The target is a peptidase A2 domain-containing protein from Candidatus Roizmanbacteria.

Target sequence: MLVIKFDYYSDITLRKDNSRVLSVIDRPKIPIKIRLSGKQSNTPILCLIDSGADMNLFPAHMGESIGIDITKYPQSGTRGIGNAPPIVTYKVPNIDLLIGYKAAPDYLIKADVFFTPNQQIPLLGREGFFKFFKMVSFINNEHIELHF

Starting minibinder sequence: NRDADDRLILEVEVERDGDRAVVTVRIWDADGNLTVEEVTVPDSRVGPGFPEDLGDLTPTSTSSPDGTTVRMRFVVPPEEVTIPLSAFPLPRDN

Structure prediction before any mutation:
Amino acid sequence: MLVIKFDYYSDITLRKDNSRVLSVIDRPKIPIKIRLSGKQSNTPILCLIDSGADMNLFPAHMGESIGIDITKYPQSGTRGIGNAPPIVTYKVPNIDLLIGYKAAPDYLIKADVFFTPNQQIPLLGREGFFKFFKMVSFINNEHIELHF
Amino acid sequence: NRDADDRLILEVEVERDGDRAVVTVRIWDADGNLTVEEVTVPDSRVGPGFPEDLGDLTPTSTSSPDGTTVRMRFVVPPEEVTIPLSAFPLPRDN
Repeated sequence: MLVIKFDYYSDITLRKDNSRVLSVIDRPKIPIKIRLSGKQSNTPILCLIDSGADMNLFPAHMGESIGIDITKYPQSGTRGIGNAPPIVTYKVPNIDLLIGYKAAPDYLIKADVFFTPNQQIPLLGREGFFKFFKMVSFINNEHIELHF
Repeated sequence: NRDADDRLILEVEVERDGDRAVVTVRIWDADGNLTVEEVTVPDSRVGPGFPEDLGDLTPTSTSSPDGTTVRMRFVVPPEEVTIPLSAFPLPRDN
């Protein structure tokens, strides 16, 4: 039986209009460390599982934290949909994604990651994440299951 | 300048209580008025203290001696802000 389960995480949001509306939003984020060429993240960062994303898209500081100079990798520009401006990304292949909360990862996949400046939330997309599992389930706004 | 005049003080306190966590949010506006809101979430929604999740936020943090309560104080512009509860150092694997 190969099922890995992660509970959602809560974010507290304060509205811009200073109405003092407190919102608690639960999001399907999972803990990920990245590793390349023997260098690995010290602590996990939560990555959003996003079926709307084609590829894994991570903030540049995650790559920098393990010594990757992303500017030495091929640029992969993506034109925005509609009025959105183009996003400049750097494709770094063969990154180990160490999935899990504990020091020993629950699972490891090797995937391409696109890094971009100013991305705040790392995204796990269809081609770089979903395709490694038989099923990715989003259950009742409470938890995620990864099925092999 | 005007950013200094507009900023808010936000204090978020997370107290673990069994399988739940009580989250208290205190908001001081530029005039010094205080708003307090409280919500309870499952314990699985908080911690264990992933510092990268703070992004550009630079809070000051204090923890209770028994490790069940963490308070973070933020100085933020009066814009929509999101505080990830995953960043609070409340370990899960006691």

Every structure and binding outcome here is a computed prediction, not a measurement.

## Variant 1

Q: If E37V and I83Y go into the binder, is the complex expected to be more or less stable?

A: Less stable, so the starting design remains the reference, the best design so far. Binder V37 touches target L22, as the glutamate does. Binder Y83 keeps its backbone hydrogen bond with target I12 and now leans against it, but nearby binder V81 loses its packing with target L14. The bulky ring may unsettle this strand, though neither mutation is tested alone.

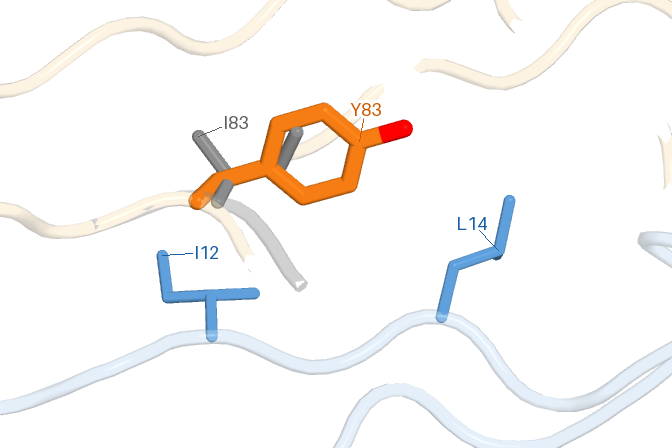
I83Y near target I12 and L14, with the old side chain gray, the new one orange and target residues blue. Throughout, dashed lines are the polar contacts of just the one model drawn; the text counts only contacts that most of the models share.

## Variant 2

Q: What do R45I and P48Y do to predicted affinity?

A: They reduce it. Binder R45, in a loop, lies along target Y8, Y9 and S10, pairs its backbone with S10 and forms a salt bridge with target D26. Isoleucine only grazes Y9. Binder Y48 gains contact with target Y101, apparently too little to replace the arginine's network.

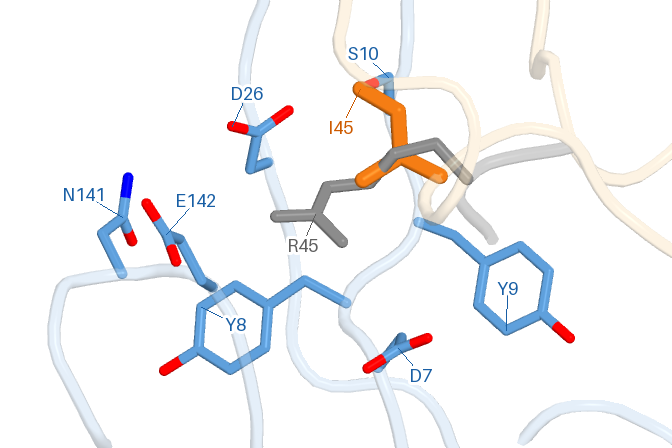
R45I with target Y8, Y9, S10 and D26.

## Variant 3

Q: In which direction do V23F and V81T shift computed affinity?

A: Neither, and the reference stays. Binder F23 rests against target I12, as valine does. On strand 6, binder T81 keeps its contacts with target L14 and adds hydrogen bonding to target N18. Hydrogen bonds to target D7, Y9 and T13 disappear elsewhere, perhaps cancelling the gain.

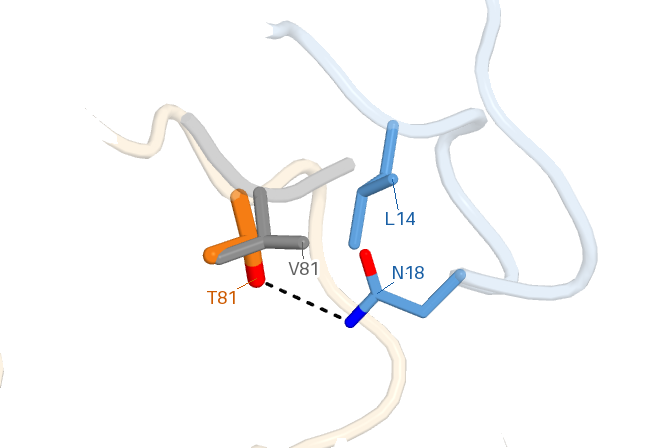
V81T with target L14 and N18.

## Variant 4

Q: Is the variant with S44Q and R92W predicted to improve on the reference?

A: No, it is roughly equal, and is not kept. Binder Q44 still touches target D7, and binder W92 still meets target Y9 and Y101, but both loop positions lose their hydrogen bonds. Those bonds may contribute little, or new contact between binder V39 and target L22 may compensate.

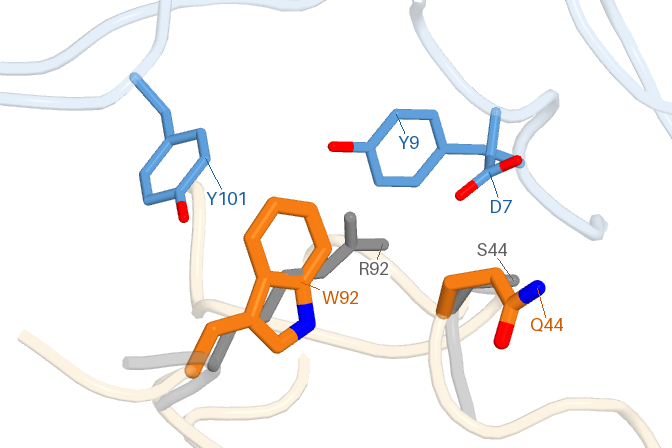
R92W and S44Q with target D7, Y9 and Y101.

## Variant 5

Q: With S44K and E79L in the binder, is the modelled complex more or less stable?

A: More stable, and this variant becomes the reference. Binder K44 replaces serine's hydrogen bond to target D7 with a salt bridge, setting a positive charge against the acid. Binder position 79 only brushes target L14 and K16 before and after. The salt bridge is the likelier explanation, although the mutations arrive together.

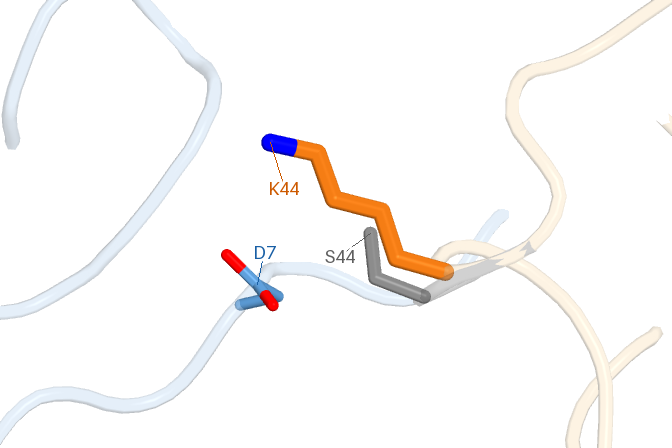
S44K with target D7.

## Variant 6

Q: What happens to predicted affinity with L8I and R45Q?

A: It falls sharply. In the reference, binder R45 hydrogen-bonds to the backbones of target Y8, S10 and E142 and pairs with the charge of target D26. The shorter, neutral glutamine offers just a hydrogen bond to S10. Binder position 8 hardly reaches the target either way, so the loss of the arginine's network probably dominates.

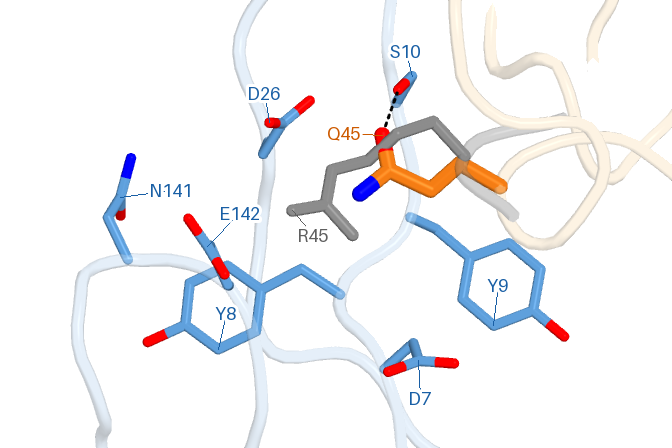
R45Q with target Y8, S10, D26 and E142.

## Variant 7

Q: Which way is affinity expected to move with V23Y and V81I?

A: Neither way, so the reference is unchanged. Binder I81 adds hydrophobic contact with target L14 while keeping its backbone bond. Binder Y23, however, gives up valine's contact with target I12, and binder R45 fits less closely against target Y9 and D26. The gains and losses plausibly balance.

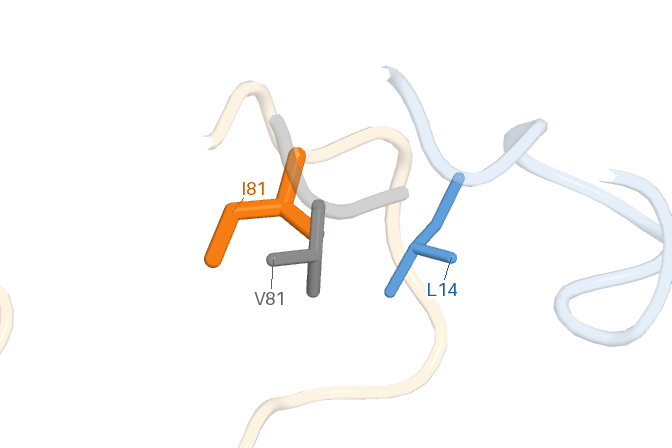
V81I with target L14.

## Variant 8

Q: Do K44S and R92L make a predicted improvement on the reference?

A: No, a step backward. Binder S44 returns to a hydrogen bond with target D7 in place of the salt bridge. Binder L92 has no lasting target contact, but the arginine it replaces only skims target Y9 and Y101 in this reference. That points toward the lost charge pair without isolating it.

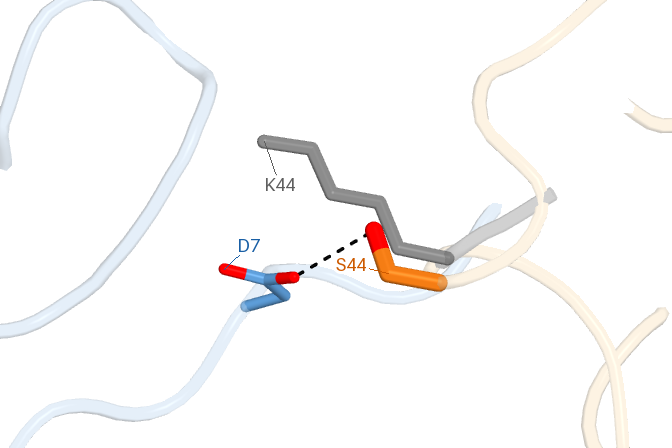
K44S with target D7.

## Variant 9

Q: Would E52S and T62I leave the computed complex more or less stable?

A: More stable, and both join K44 and L79 in the new reference. Binder E52 lies against target I45, whereas serine only grazes target P44, I45 and L46. Neighboring binder D53 gains a salt bridge with target K29, despite also nearing the negative target D11. Removing the glutamate may let this loop settle differently. Binder position 62, on strand 4, makes no persistent target contact, so contacts cannot explain any share it has.

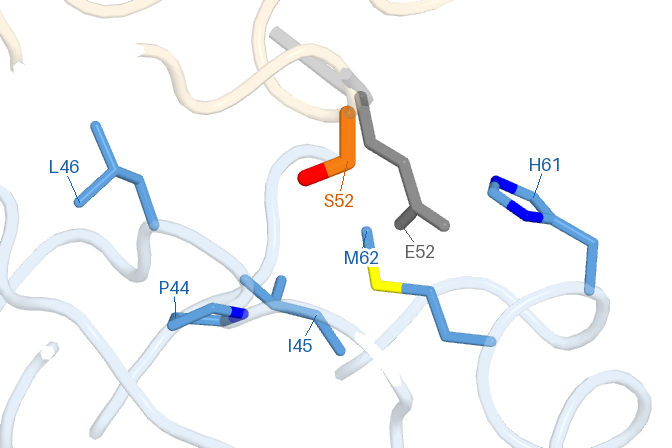
E52S with target P44, I45, L46 and H61.

## Variant 10

Q: How do V39Y and L85N affect predicted affinity?

A: They reduce it greatly, and the binder can no longer be placed reliably on the target. In the reference, binder V39 meets target L22 and V24, while binder L85 sits against target S10 and I12 and pairs its backbone with S10. Tyrosine may crowd this largely hydrophobic surface and asparagine may be too polar for it, but there is no trustworthy structure to confirm either idea.

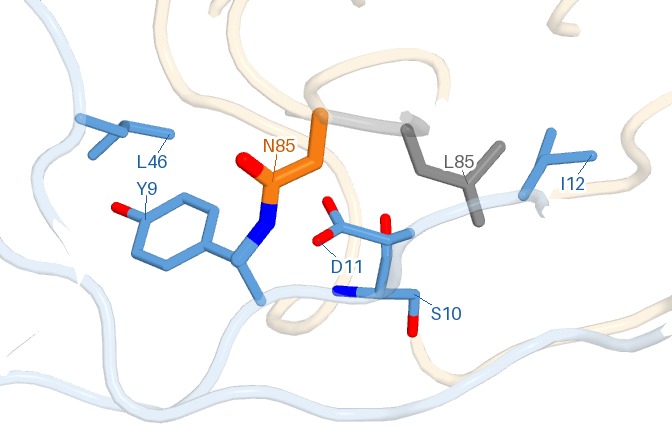
L85N with target Y9, S10 and I12.

## Variant 11

Q: In which direction do K44S and I62T push expected affinity?

A: Downward. Binder S44 touches target D7 but cannot form lysine's salt bridge, and adjacent binder R45 loses its hydrogen bond to the backbone of target Y8. Binder position 62 has no stable target contact as either residue. The visible losses center on position 44, though an indirect effect of I62T remains possible.

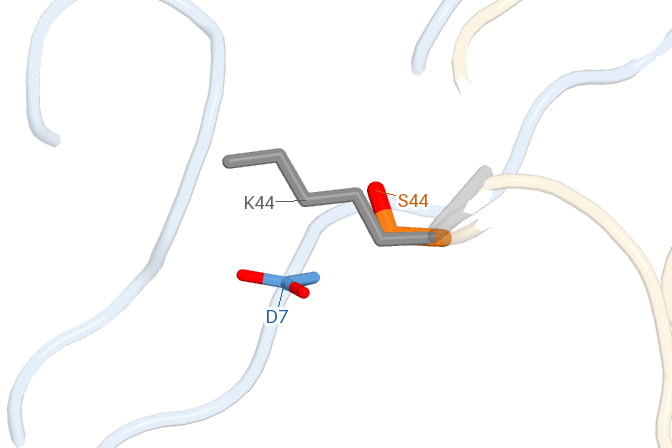
K44S beside target D7.

## Variant 12

Q: Is the variant with K44S and L79E computed to be better than the reference?

A: No, it is worse. Binder E79, like the leucine, hardly touches the target. Binder S44 trades the salt bridge with target D7 for a hydrogen bond, and binder R45 loses its bonds to the backbones of target Y8 and E142. Lysine may therefore help position its neighbor as well as supply a charge.

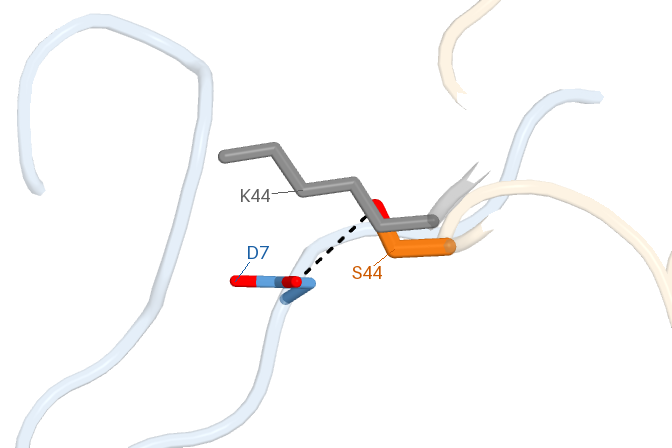
K44S near target D7.

## Variant 13

Q: If the binder takes R45H and I83F, is the predicted complex more or less stable?

A: About equally stable, and the reference stays. Binder H45 preserves much of arginine's fit against target Y8, Y9, D26 and E142, keeps the backbone pairing with target S10, and hydrogen-bonds to D26 in place of the salt bridge. Binder F83 retains the backbone bond to target I12. Filling the site at position 45 with suitable hydrogen bonds may matter more than a full positive charge.

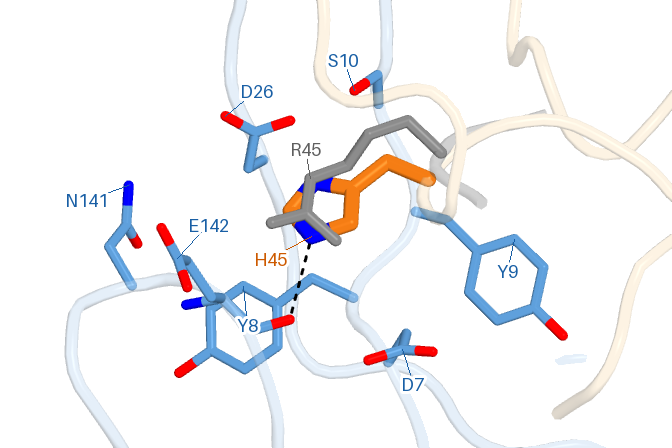
R45H with target Y8, Y9, S10, D26 and E142.

## Variant 14

Q: What do F50T and V81I do to modelled affinity?

A: They reduce it steeply. Binder F50 reaches from a loop into a hydrophobic patch formed by target Y9, P31, P44, L46 and Y101. The small, polar threonine merely brushes P44. Binder I81 keeps its backbone bond with target L14 but loses packing there. Since V81I also appears in an earlier neutral variant, the missing ring is the likelier cause.

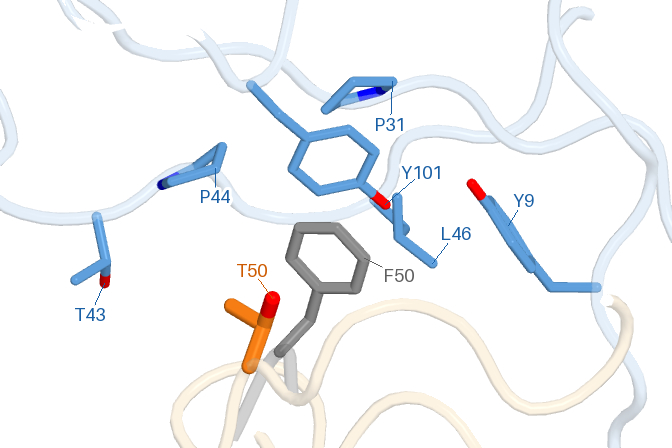
F50T with target Y9, P31, P44, L46 and Y101.

## Variant 15

Q: Which way do T35Q and V46L shift predicted affinity?

A: Downward. Binder Q35, on strand 3, gains contact with target R20, while binder L46, like valine, only grazes target Y9. Elsewhere, binder K44 loses its salt bridge with target D7, and binder F50 loses contact with target Y9 and P31. The larger residue at position 46 may distort the loop carrying both.

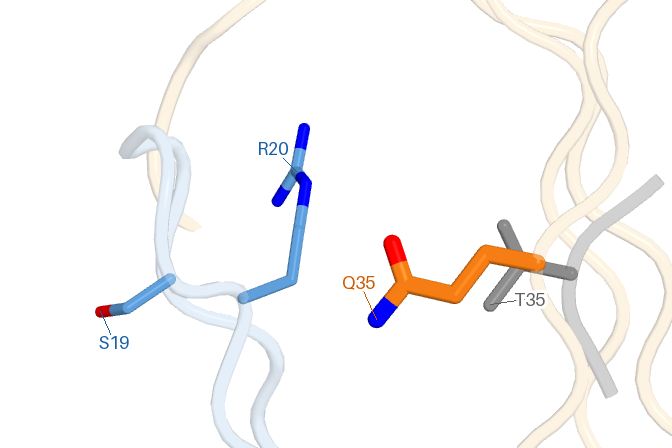
T35Q with target S19 and R20.

## Variant 16

Q: Are I27Q and K44D expected to improve on the reference?

A: No, they are a large step backward. Binder D44 puts a negative charge beside target D7, turning attraction into likely repulsion. Binder Q27 makes only glancing contact with target L14 and R20. The charge reversal is the clearest explanation, though replacing a hydrophobic residue on strand 2 could also disturb the binder's fold.

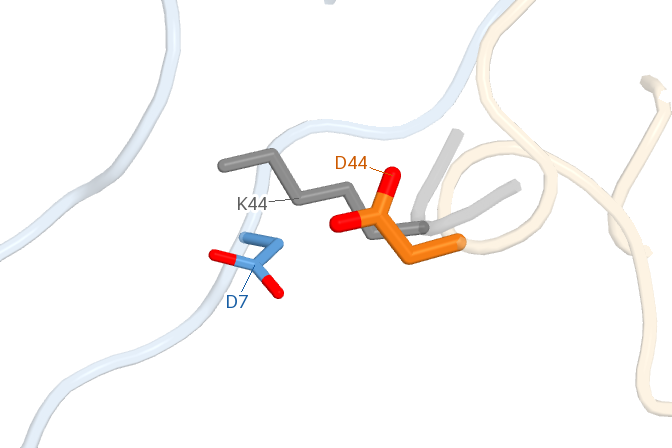
K44D with target D7.

## Variant 17

Q: Do V46F and P84I make the modelled complex more or less stable?

A: Much less stable. The binder shifts on the target. Binder I84 now rests against target D11, while binder F46 still only skims target Y9. Binder R45 and F50 both lose their packing with Y9, and F50 also leaves target P31. Added bulk at position 46, loss of proline's rigidity at position 84, or both may displace these anchors.

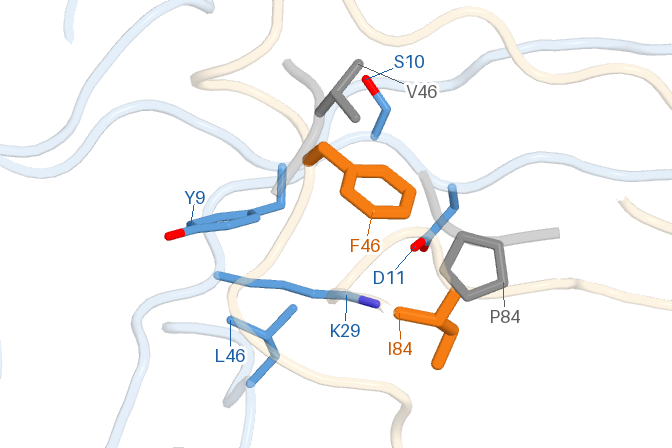
P84I and V46F with target Y9, S10, D11 and K29.

## What this target wants from a binder

The best design overall is variant 9, which carries S44K, E52S, T62I and E79L and is predicted to bind far better than the starting design.

Final sequence: NRDADDRLILEVEVERDGDRAVVTVRIWDADGNLTVEEVTVPDKRVGPGFPSDLGDLTPTSISSPDGTTVRMRFVVPPLEVTIPLSAFPLPRDN

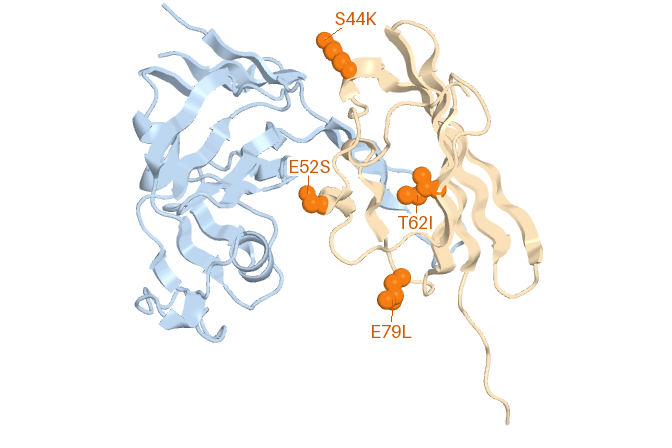
The final complex, with the target pale blue, the binder pale orange and side chains that differ from the start shown as orange spheres.

The predictions favor a binder loop combining matched charges with an aromatic anchor. Binder position 44 does best with lysine facing target D7. Binder position 45 needs a side chain that fits against target Y8, Y9, D26 and E142 and hydrogen-bonds there, as arginine does and histidine appears to. Binder F50 covers the hydrophobic patch around target P31 and L46, and a small, neutral binder residue 52 may help adjacent D53 pair with target K29.

The favored designs also keep the backbone bonds from binder V81, I83 and L85 to target L14, I12 and S10, respectively. Binder positions 23, 81 and 83 tolerate some side-chain changes, while aliphatic residues look safest at binder positions 39 and 85.

The predictions argue against an acid at binder position 44, isoleucine or glutamine at 45, extra bulk at 46 and a small polar residue at 50, although each lesson is inferred from paired mutations. New contacts at the edge of the interface do not appear to repay disruption of this loop.